The target is a DUF3168 domain-containing protein: MIPPVYSLLSTPAVTALVGTRIWQDEADAQPAGDYIVWSLLTAVPENNLSQLPPGDKCSISVDVFAETEQRRQKITQAARAAIEAHGYVLNLQSLGRETDTRLWRMSFDADLFYHR

The starting binder is a nanobody, numbered sequentially along its chain: QVQLVESGGGLVQAGGSLRLSCAASESISSFSSMGWFRQAPGPEREFVATINIRRGYAYYRNSVKGRFTISRDNAKNTVYLQMNNMKPEDTAVYYCAAGREGEWKEDSENTYWGQGTQVTVSS

Folding the sequences together gives this model.
Amino acid sequence: MIPPVYSLLSTPAVTALVGTRIWQDEADAQPAGDYIVWSLLTAVPENNLSQLPPGDKCSISVDVFAETEQRRQKITQAARAAIEAHGYVLNLQSLGRETDTRLWRMSFDADLFYHR
Amino acid sequence: QVQLVESGGGLVQAGGSLRLSCAASESISSFSSMGWFRQAPGPEREFVATINIRRGYAYYRNSVKGRFTISRDNAKNTVYLQMNNMKPEDTAVYYCAAGREGEWKEDSENTYWGQGTQVTVSS
């Protein structure tokens, strides 16, 4: 079961910064401003037998794209706060600026625990 | 002192493939993440791909998604970058990096960098 990640991220603090620009997997081709993309995570296998999925746990990645470093930081802080109400934030990565879009990127993972 | 040694770079025609390897001088399980960054003449190093070592999750810059695959082999203390359908814009020096935290700054005390390996894609 996929948690309602869009609703979870759509706190007043986040929407004040990115509006409704919160997408799963892919953003629109020409976003009108700073935005968030999230995805379900699938682990890259190693030779381990880890078979027992926890019941209502889901792992996602969250990527923040912003025109400035300052806005990237503000959006990241707001998105983390939204997520930390419902799970754990992990693996925060400052990924610099993408040369083709000139957007600053921050990535983090989240383990979410949710009701069905 | 952590050492990272890249190999597998070289010249390839557009549409071709290369596989980069990065061997670490200590167990890669001691890092939180490893990855690949690249630097063409002029611009700063840019993110290409990272992998969380413990959890196995991989992350890619958008322009390489679907073409590049990062993987790890804990037993060999090695991370790989398989680069398929290569394009001239992929031409750069590719650097292996390893971090104990999620900070990928060139001057961070918690990030280790290899010497780089040249990748050149001819049209």

All structures and binding effects described here are computed by a prediction model, and none is measured in a laboratory.

## Candidate 1

The binder takes leucine in place of Ile51 and glutamine in place of Tyr59, which is predicted to diminish binding sharply. Originally, Ile51 rests against target Val44, and Tyr59 hydrogen-bonds to target Asn91 and Asp109. The candidate cannot be placed reliably, leaving the role of each CDR2 mutation unclear. The starting design remains the parent sequence.

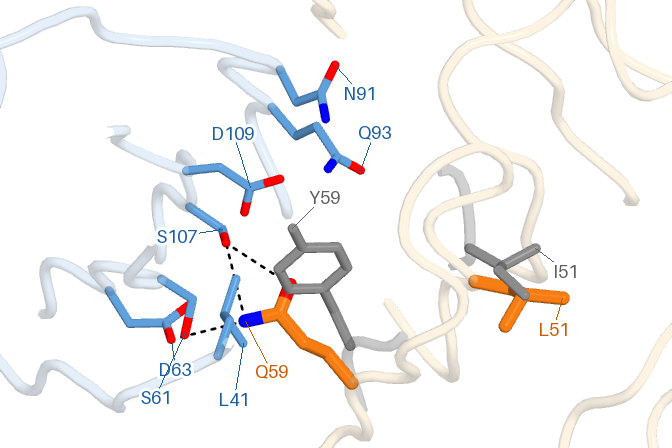
Binder Leu51 and Gln59 near target Asn91 and Asp109, with old side chains gray, new ones orange and target residues blue. Dashes in these pictures mark polar contacts in a single prediction; the description keeps to bonds found in a majority of the models.

## Candidate 2

With lysine in place of Tyr57 and proline in place of Ala58, the binder is far inferior by the score. The parent's Tyr57 lies across target Leu41, Thr42, Ala43 and Ser59, while Ala58 grazes target Val44. No dependable pose emerges. Charge may suit this patch poorly, or proline may distort the backbone.

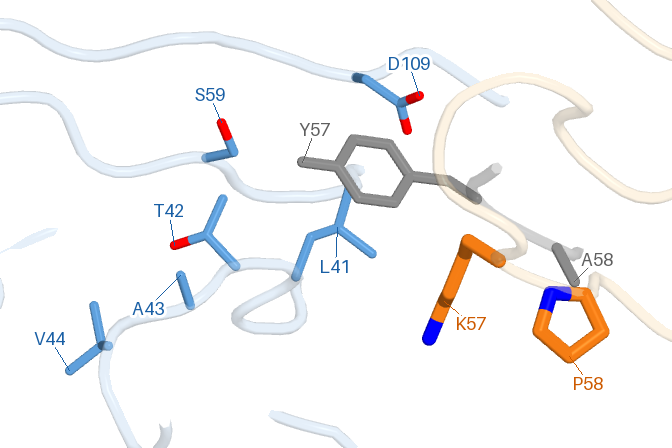
Binder Lys57 and Pro58 with target Leu41 through Val44.

## Candidate 3

Arginine in place of Ser33 and asparagine in place of Arg55 make the modelled interaction much weaker. Binder Ser33 normally hydrogen-bonds to target Asn91, and Arg55 to target Ser59, alongside a salt bridge with target Asp111. The new contacts are uncertain, though neutral asparagine cannot preserve that charge pair.

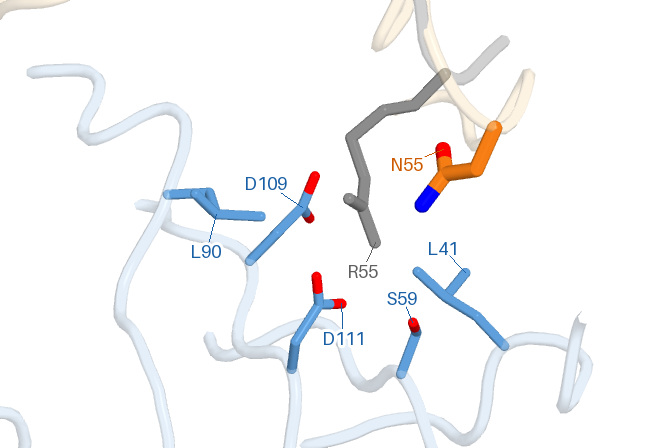
Binder Asn55 with target Ser59, Leu90 and Asp111.

## Candidate 4

A binder with arginine in place of Tyr59 and alanine in place of Gly102 is inferior by the score. Arg59 forms salt bridges with target Asp63 and Asp109 but approaches the positive target Arg105. Tyrosine's hydrogen bond to target Asn91 disappears, as does glycine's backbone bond to target Ser94. Repulsion and lost bonds may outweigh the new charge pairs.

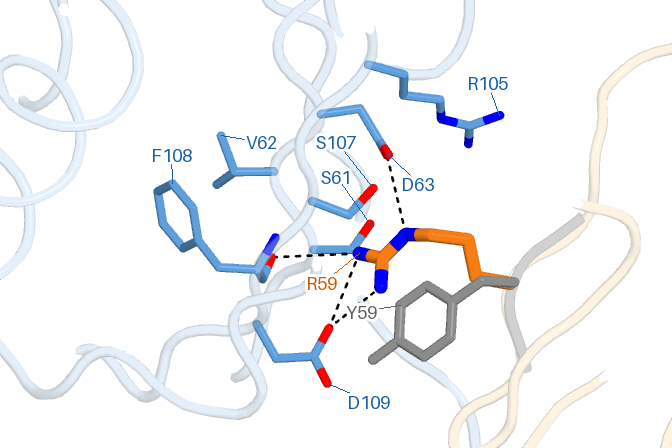
Binder Arg59 among target Asp63, Arg105 and Asp109.

## Candidate 5

Histidine in place of Ser33, with valine in place of Arg55, is predicted to diminish binding greatly. The binder finds no convincing placement. Valine cannot replace arginine's salt bridge to target Asp111, and histidine may be too bulky where serine meets target Asn91.

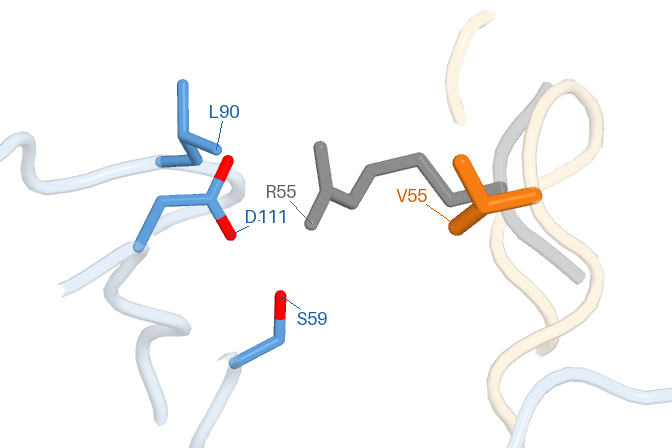
Binder Val55, overlaid on the parent's pose, near target Ser59, Leu90 and Asp111.

## Candidate 6

The binder receives glutamine in place of Ser33 and methionine in place of Thr50, and the modelled interaction gets far weaker. The original hydroxyl-bearing residues hydrogen-bond to target Asn91 and Gln93, respectively. Longer, flexible side chains may disturb those bonds, but there is no trustworthy pose to check.

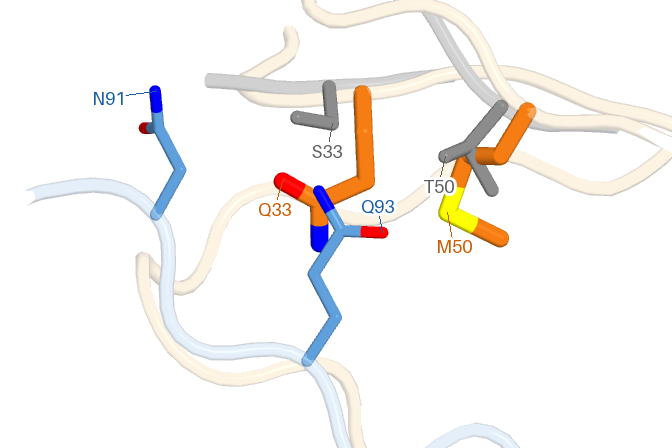
Binder Gln33 and Met50 with target Asn91 and Gln93.

## Candidate 7

Histidine in place of Tyr59, with isoleucine in place of Glu103, is predicted to boost binding. Binder His59 keeps a hydrogen bond to target Asp109, gives up the one to Asn91, and settles against target Ser61 and Ser107. In CDR3, where Glu103 has no stable contact, Ile103 bonds through its backbone to target Gln93 and Ser94, suggesting a better-positioned loop. Either mutation could be responsible, and both enter the parent sequence.

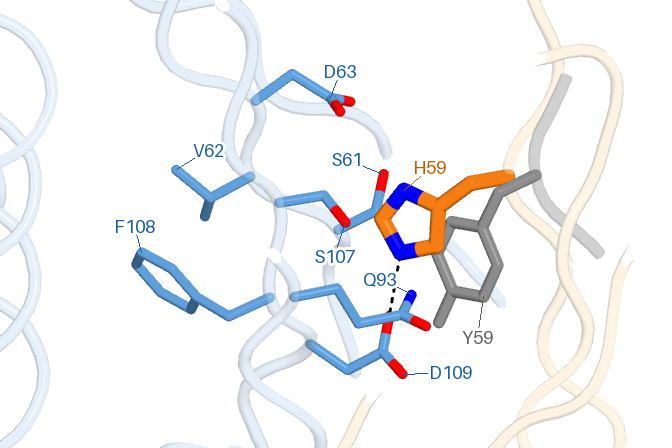
Binder His59 with target Ser61, Ser107 and Asp109.

## Candidate 8

Tyrosine in place of Arg55 and glutamate in place of Tyr57 leave the binder far inferior to its new parent by the score. Tyr55 merely brushes target Asp111, arginine's salt-bridge partner. Glu57 still touches target Leu41 but loses target Ser59 and Asp109. The shift toward negative charge probably suits these aspartates poorly.

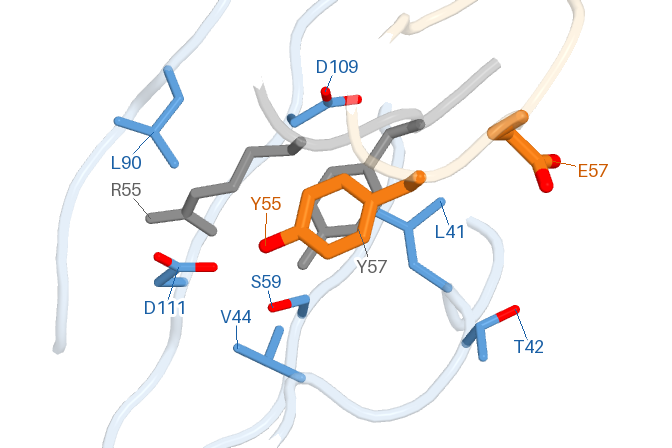
Binder Tyr55 and Glu57 with target Leu41, Asp109 and Asp111.

## Candidate 9

With leucine in place of Arg55 and valine in place of Trp104 in the binder, the modelled interaction gets much weaker. The mutations remove the charge facing target Asp111 and the broad ring covering target Leu92, Ser94 and Met106. Either loss could matter, and the new arrangement is unresolved.

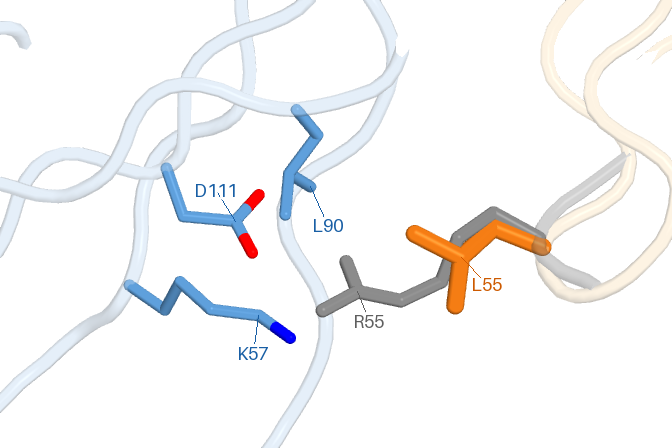
Binder Leu55, overlaid on the parent's pose, near target Lys57, Leu90 and Asp111.

## Candidate 10

Histidine in place of Arg55, with valine in place of Gly102, is predicted to diminish binding substantially. Binder His55 only skims target Leu90, without the bridge to Asp111. Val102, like glycine, makes little contact, but neighbouring Ile103 loses its bond to target Gln93, and binder Trp104 leaves target Leu92. A branched residue may unsettle this loop.

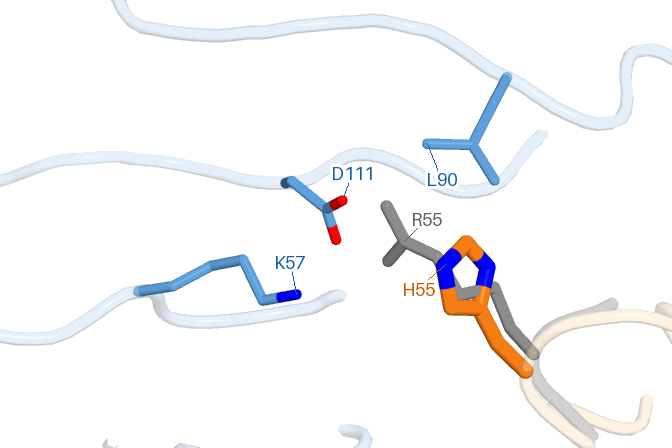
Binder His55 with target Lys57, Leu90 and Asp111.

## Candidate 11

In CDR1, phenylalanine in place of Ser32 and threonine in place of Ser33 make the binder far inferior by the score. Phe32 leans on target Asn91 without serine's hydrogen bond. Thr33 keeps its own bond there, but both it and binder Ile103 lose bonds to target Gln93. These amides seem to prefer polar partners.

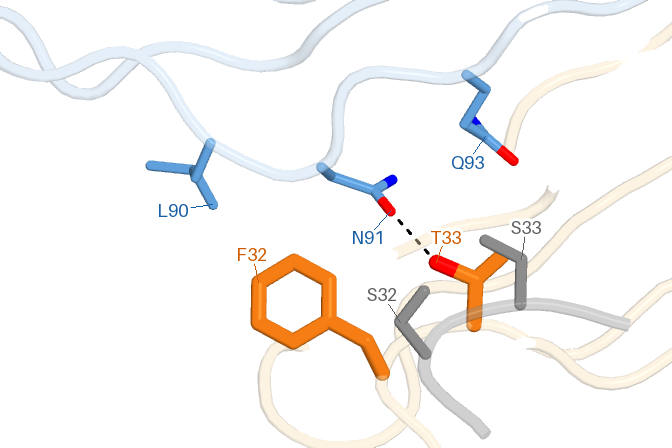
Binder Phe32 and Thr33 with target Asn91 and Gln93.

## Candidate 12

In CDR3, isoleucine in place of Glu101 and valine in place of Glu106 make the modelled interaction far weaker. Binder Glu101 hardly reaches target Leu92, whereas Glu106 forms a salt bridge with target Arg72 and a hydrogen bond with Ser94. Losing Glu106 seems the likelier cause, although the candidate has no reliable pose.

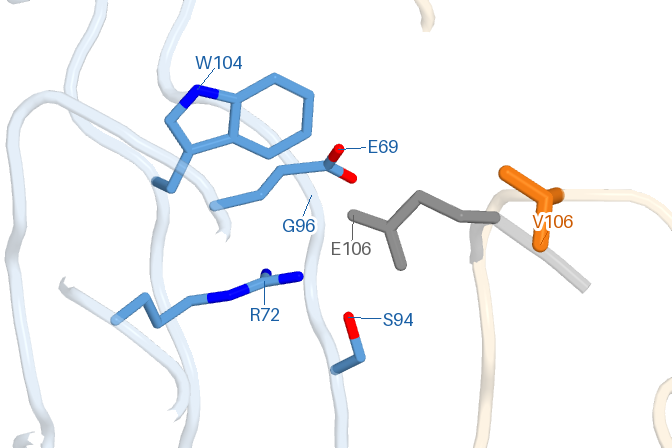
Binder Val106, overlaid on the parent's pose, near target Arg72 and Ser94.

## Candidate 13

Methionine in place of Thr50, with threonine in place of Glu106, is predicted to diminish binding severely. Methionine lacks the hydroxyl that binder Thr50 offers target Gln93. Thr106 remains polar but has no charge to pair with target Arg72. Where this candidate would sit is uncertain.

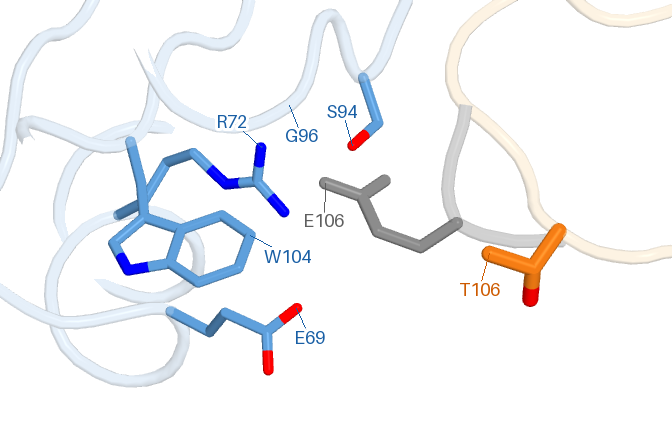
Binder Thr106, overlaid on the parent's pose, near target Glu69, Arg72 and Ser94.

## Candidate 14

With proline in place of Ile103 and valine in place of Glu106, the binder is greatly inferior by the score. Pro103 touches target Leu92 but loses the backbone bonds to Gln93 and Ser94, consistent in part with proline's missing amide hydrogen. Val106 trades target Arg72 and Ser94 for Leu95. The new nonpolar contacts apparently cannot compensate.

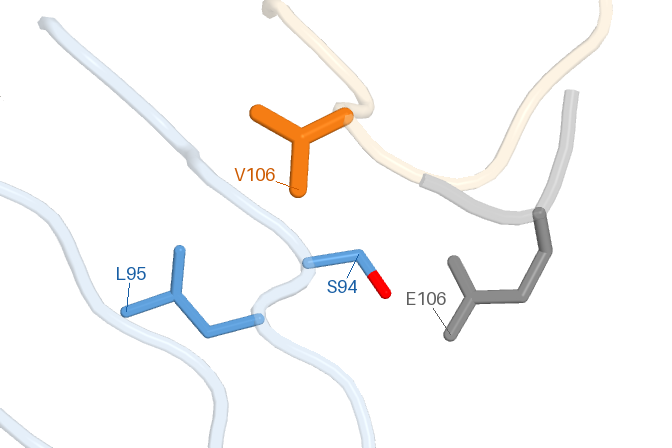
Binder Val106 near target Ser94 and Leu95, with the parent overlaid on the new pose.

## Candidate 15

With tyrosine in place of Thr50 and isoleucine in place of Tyr57, the modelled interaction gets stronger. Binder Tyr50 loses threonine's hydrogen bond to target Gln93, but lies across Gln93, Leu95 and Ser107 and hydrogen-bonds to that serine. Binder Ile57 retains only target Leu41. The contacts point toward Tyr50, although its effect is not isolated. Both mutations join the parent sequence.

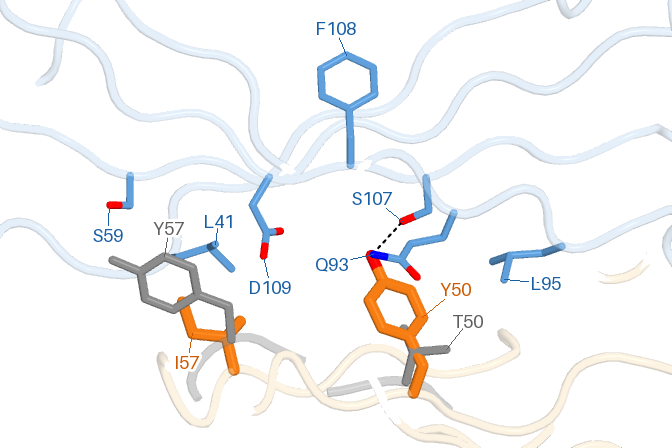
Binder Tyr50 and Ile57 with target Leu41, Gln93, Leu95 and Ser107.

## Candidate 16

Phenylalanine in place of Tyr50, with alanine in place of Gly102, is predicted to diminish binding steeply. Binder Phe50 keeps the ring but lacks a hydroxyl for target Ser107. Gly102 only grazes target Asn91 through Gln93, so alanine may act by restricting the loop. No credible pose is available to separate these explanations.

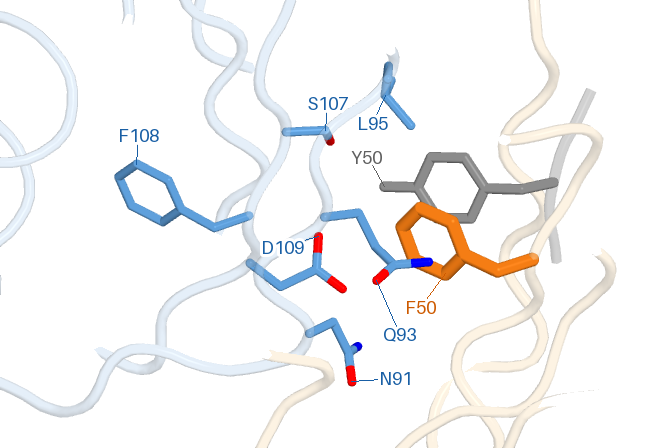
Binder Phe50 with target Gln93, Leu95 and Ser107.

## Candidate 17

Histidine in place of Tyr50 and threonine in place of Glu106 give a binder far inferior by the score. Its placement is doubtful. Histidine may fall short of target Ser107, and threonine is unlikely to reproduce glutamate's links to target Arg72, Ser94 and the Gly96 backbone.

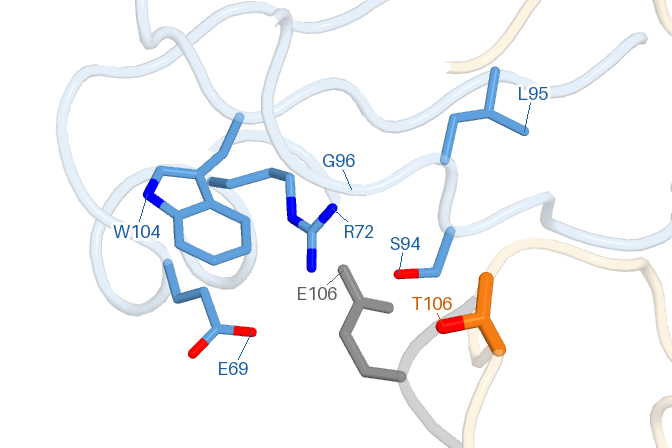
Binder Thr106, overlaid on the parent's pose, near target Arg72, Ser94 and Gly96.

## Candidate 18

The binder takes histidine in place of Tyr50 and threonine in place of Trp104, and the modelled interaction gets much weaker. The parent's two aromatic residues cover target Leu92 through Leu95, Met106 and Ser107. Smaller replacements plausibly leave this surface exposed, though the model settles on no clear arrangement.

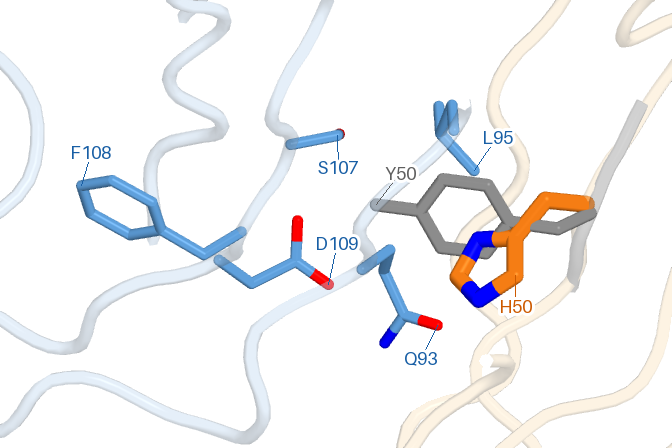
Binder His50, overlaid on the parent's pose, near target Gln93, Leu95 and Ser107.

## Candidate 19

Aspartate in place of Ser32, with threonine in place of Ser33, is predicted to boost binding. Binder Asp32 keeps serine's contacts with target Asn91 and adds a hydrogen bond to Gln93. Thr33 retains its bond to target Gln93 and now nestles against it. Thr33 also appears in candidate 11, so position 32 may explain the contrast, although the parents differ. Both mutations are kept.

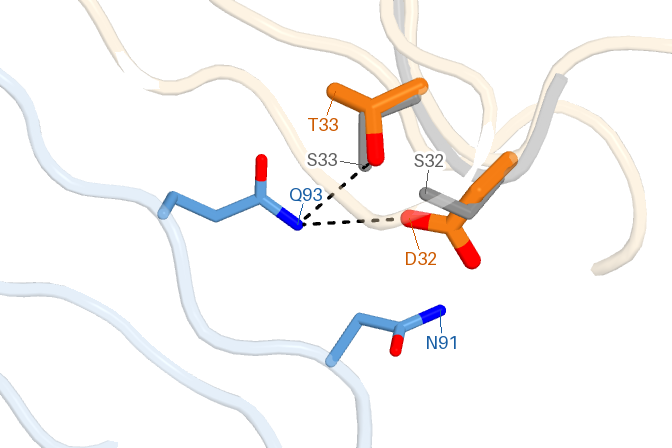
Binder Asp32 and Thr33 with target Asn91 and Gln93.

## What the predictions favor

Candidate 19 is the best design overall, far superior to the start by the score. It carries Asp32, Thr33, Tyr50, Ile57, His59 and Ile103: QVQLVESGGGLVQAGGSLRLSCAASESISSFDTMGWFRQAPGPEREFVAYINIRRGIAHYRNSVKGRFTISRDNAKNTVYLQMNNMKPEDTAVYYCAAGREGIWKEDSENTYWGQGTQVTVSS

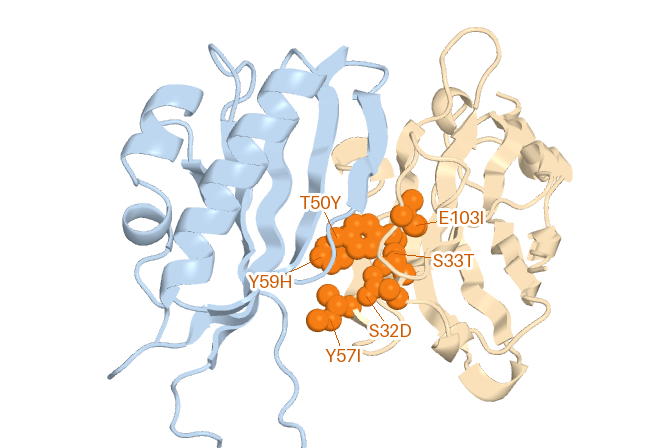
The final complex, with the target pale blue, the binder pale orange and side chains changed from the start as orange spheres.

Because mutations come in pairs, individual preferences are inferences. Along the target's strands, the predictions favor small polar residues at binder positions 32 and 33 for target Asn91 and Gln93, and tyrosine at 50 for target Leu95 and Ser107. They also favor arginine at 55 for target Asp111, an uncharged, hydrophobic residue at 57 for target Leu41, and histidine at 59 for target Asp109.

In CDR3, they favor glycine at 102, backbone bonds from Ile103 and Lys105 to target Ser94, tryptophan at 104 over target Leu92, and glutamate at 106 for Arg72 in a target helix. The unchanged framework adds Phe37 and Phe47 against target Leu95, and Arg61 opposite target Glu98 and Asp100.

The predictions disfavor binders with bulky residues at 32 or 33, charge at 57, or proline at 58 or 103, and every candidate that gives up Tyr50, Arg55, Gly102, Trp104 or Glu106.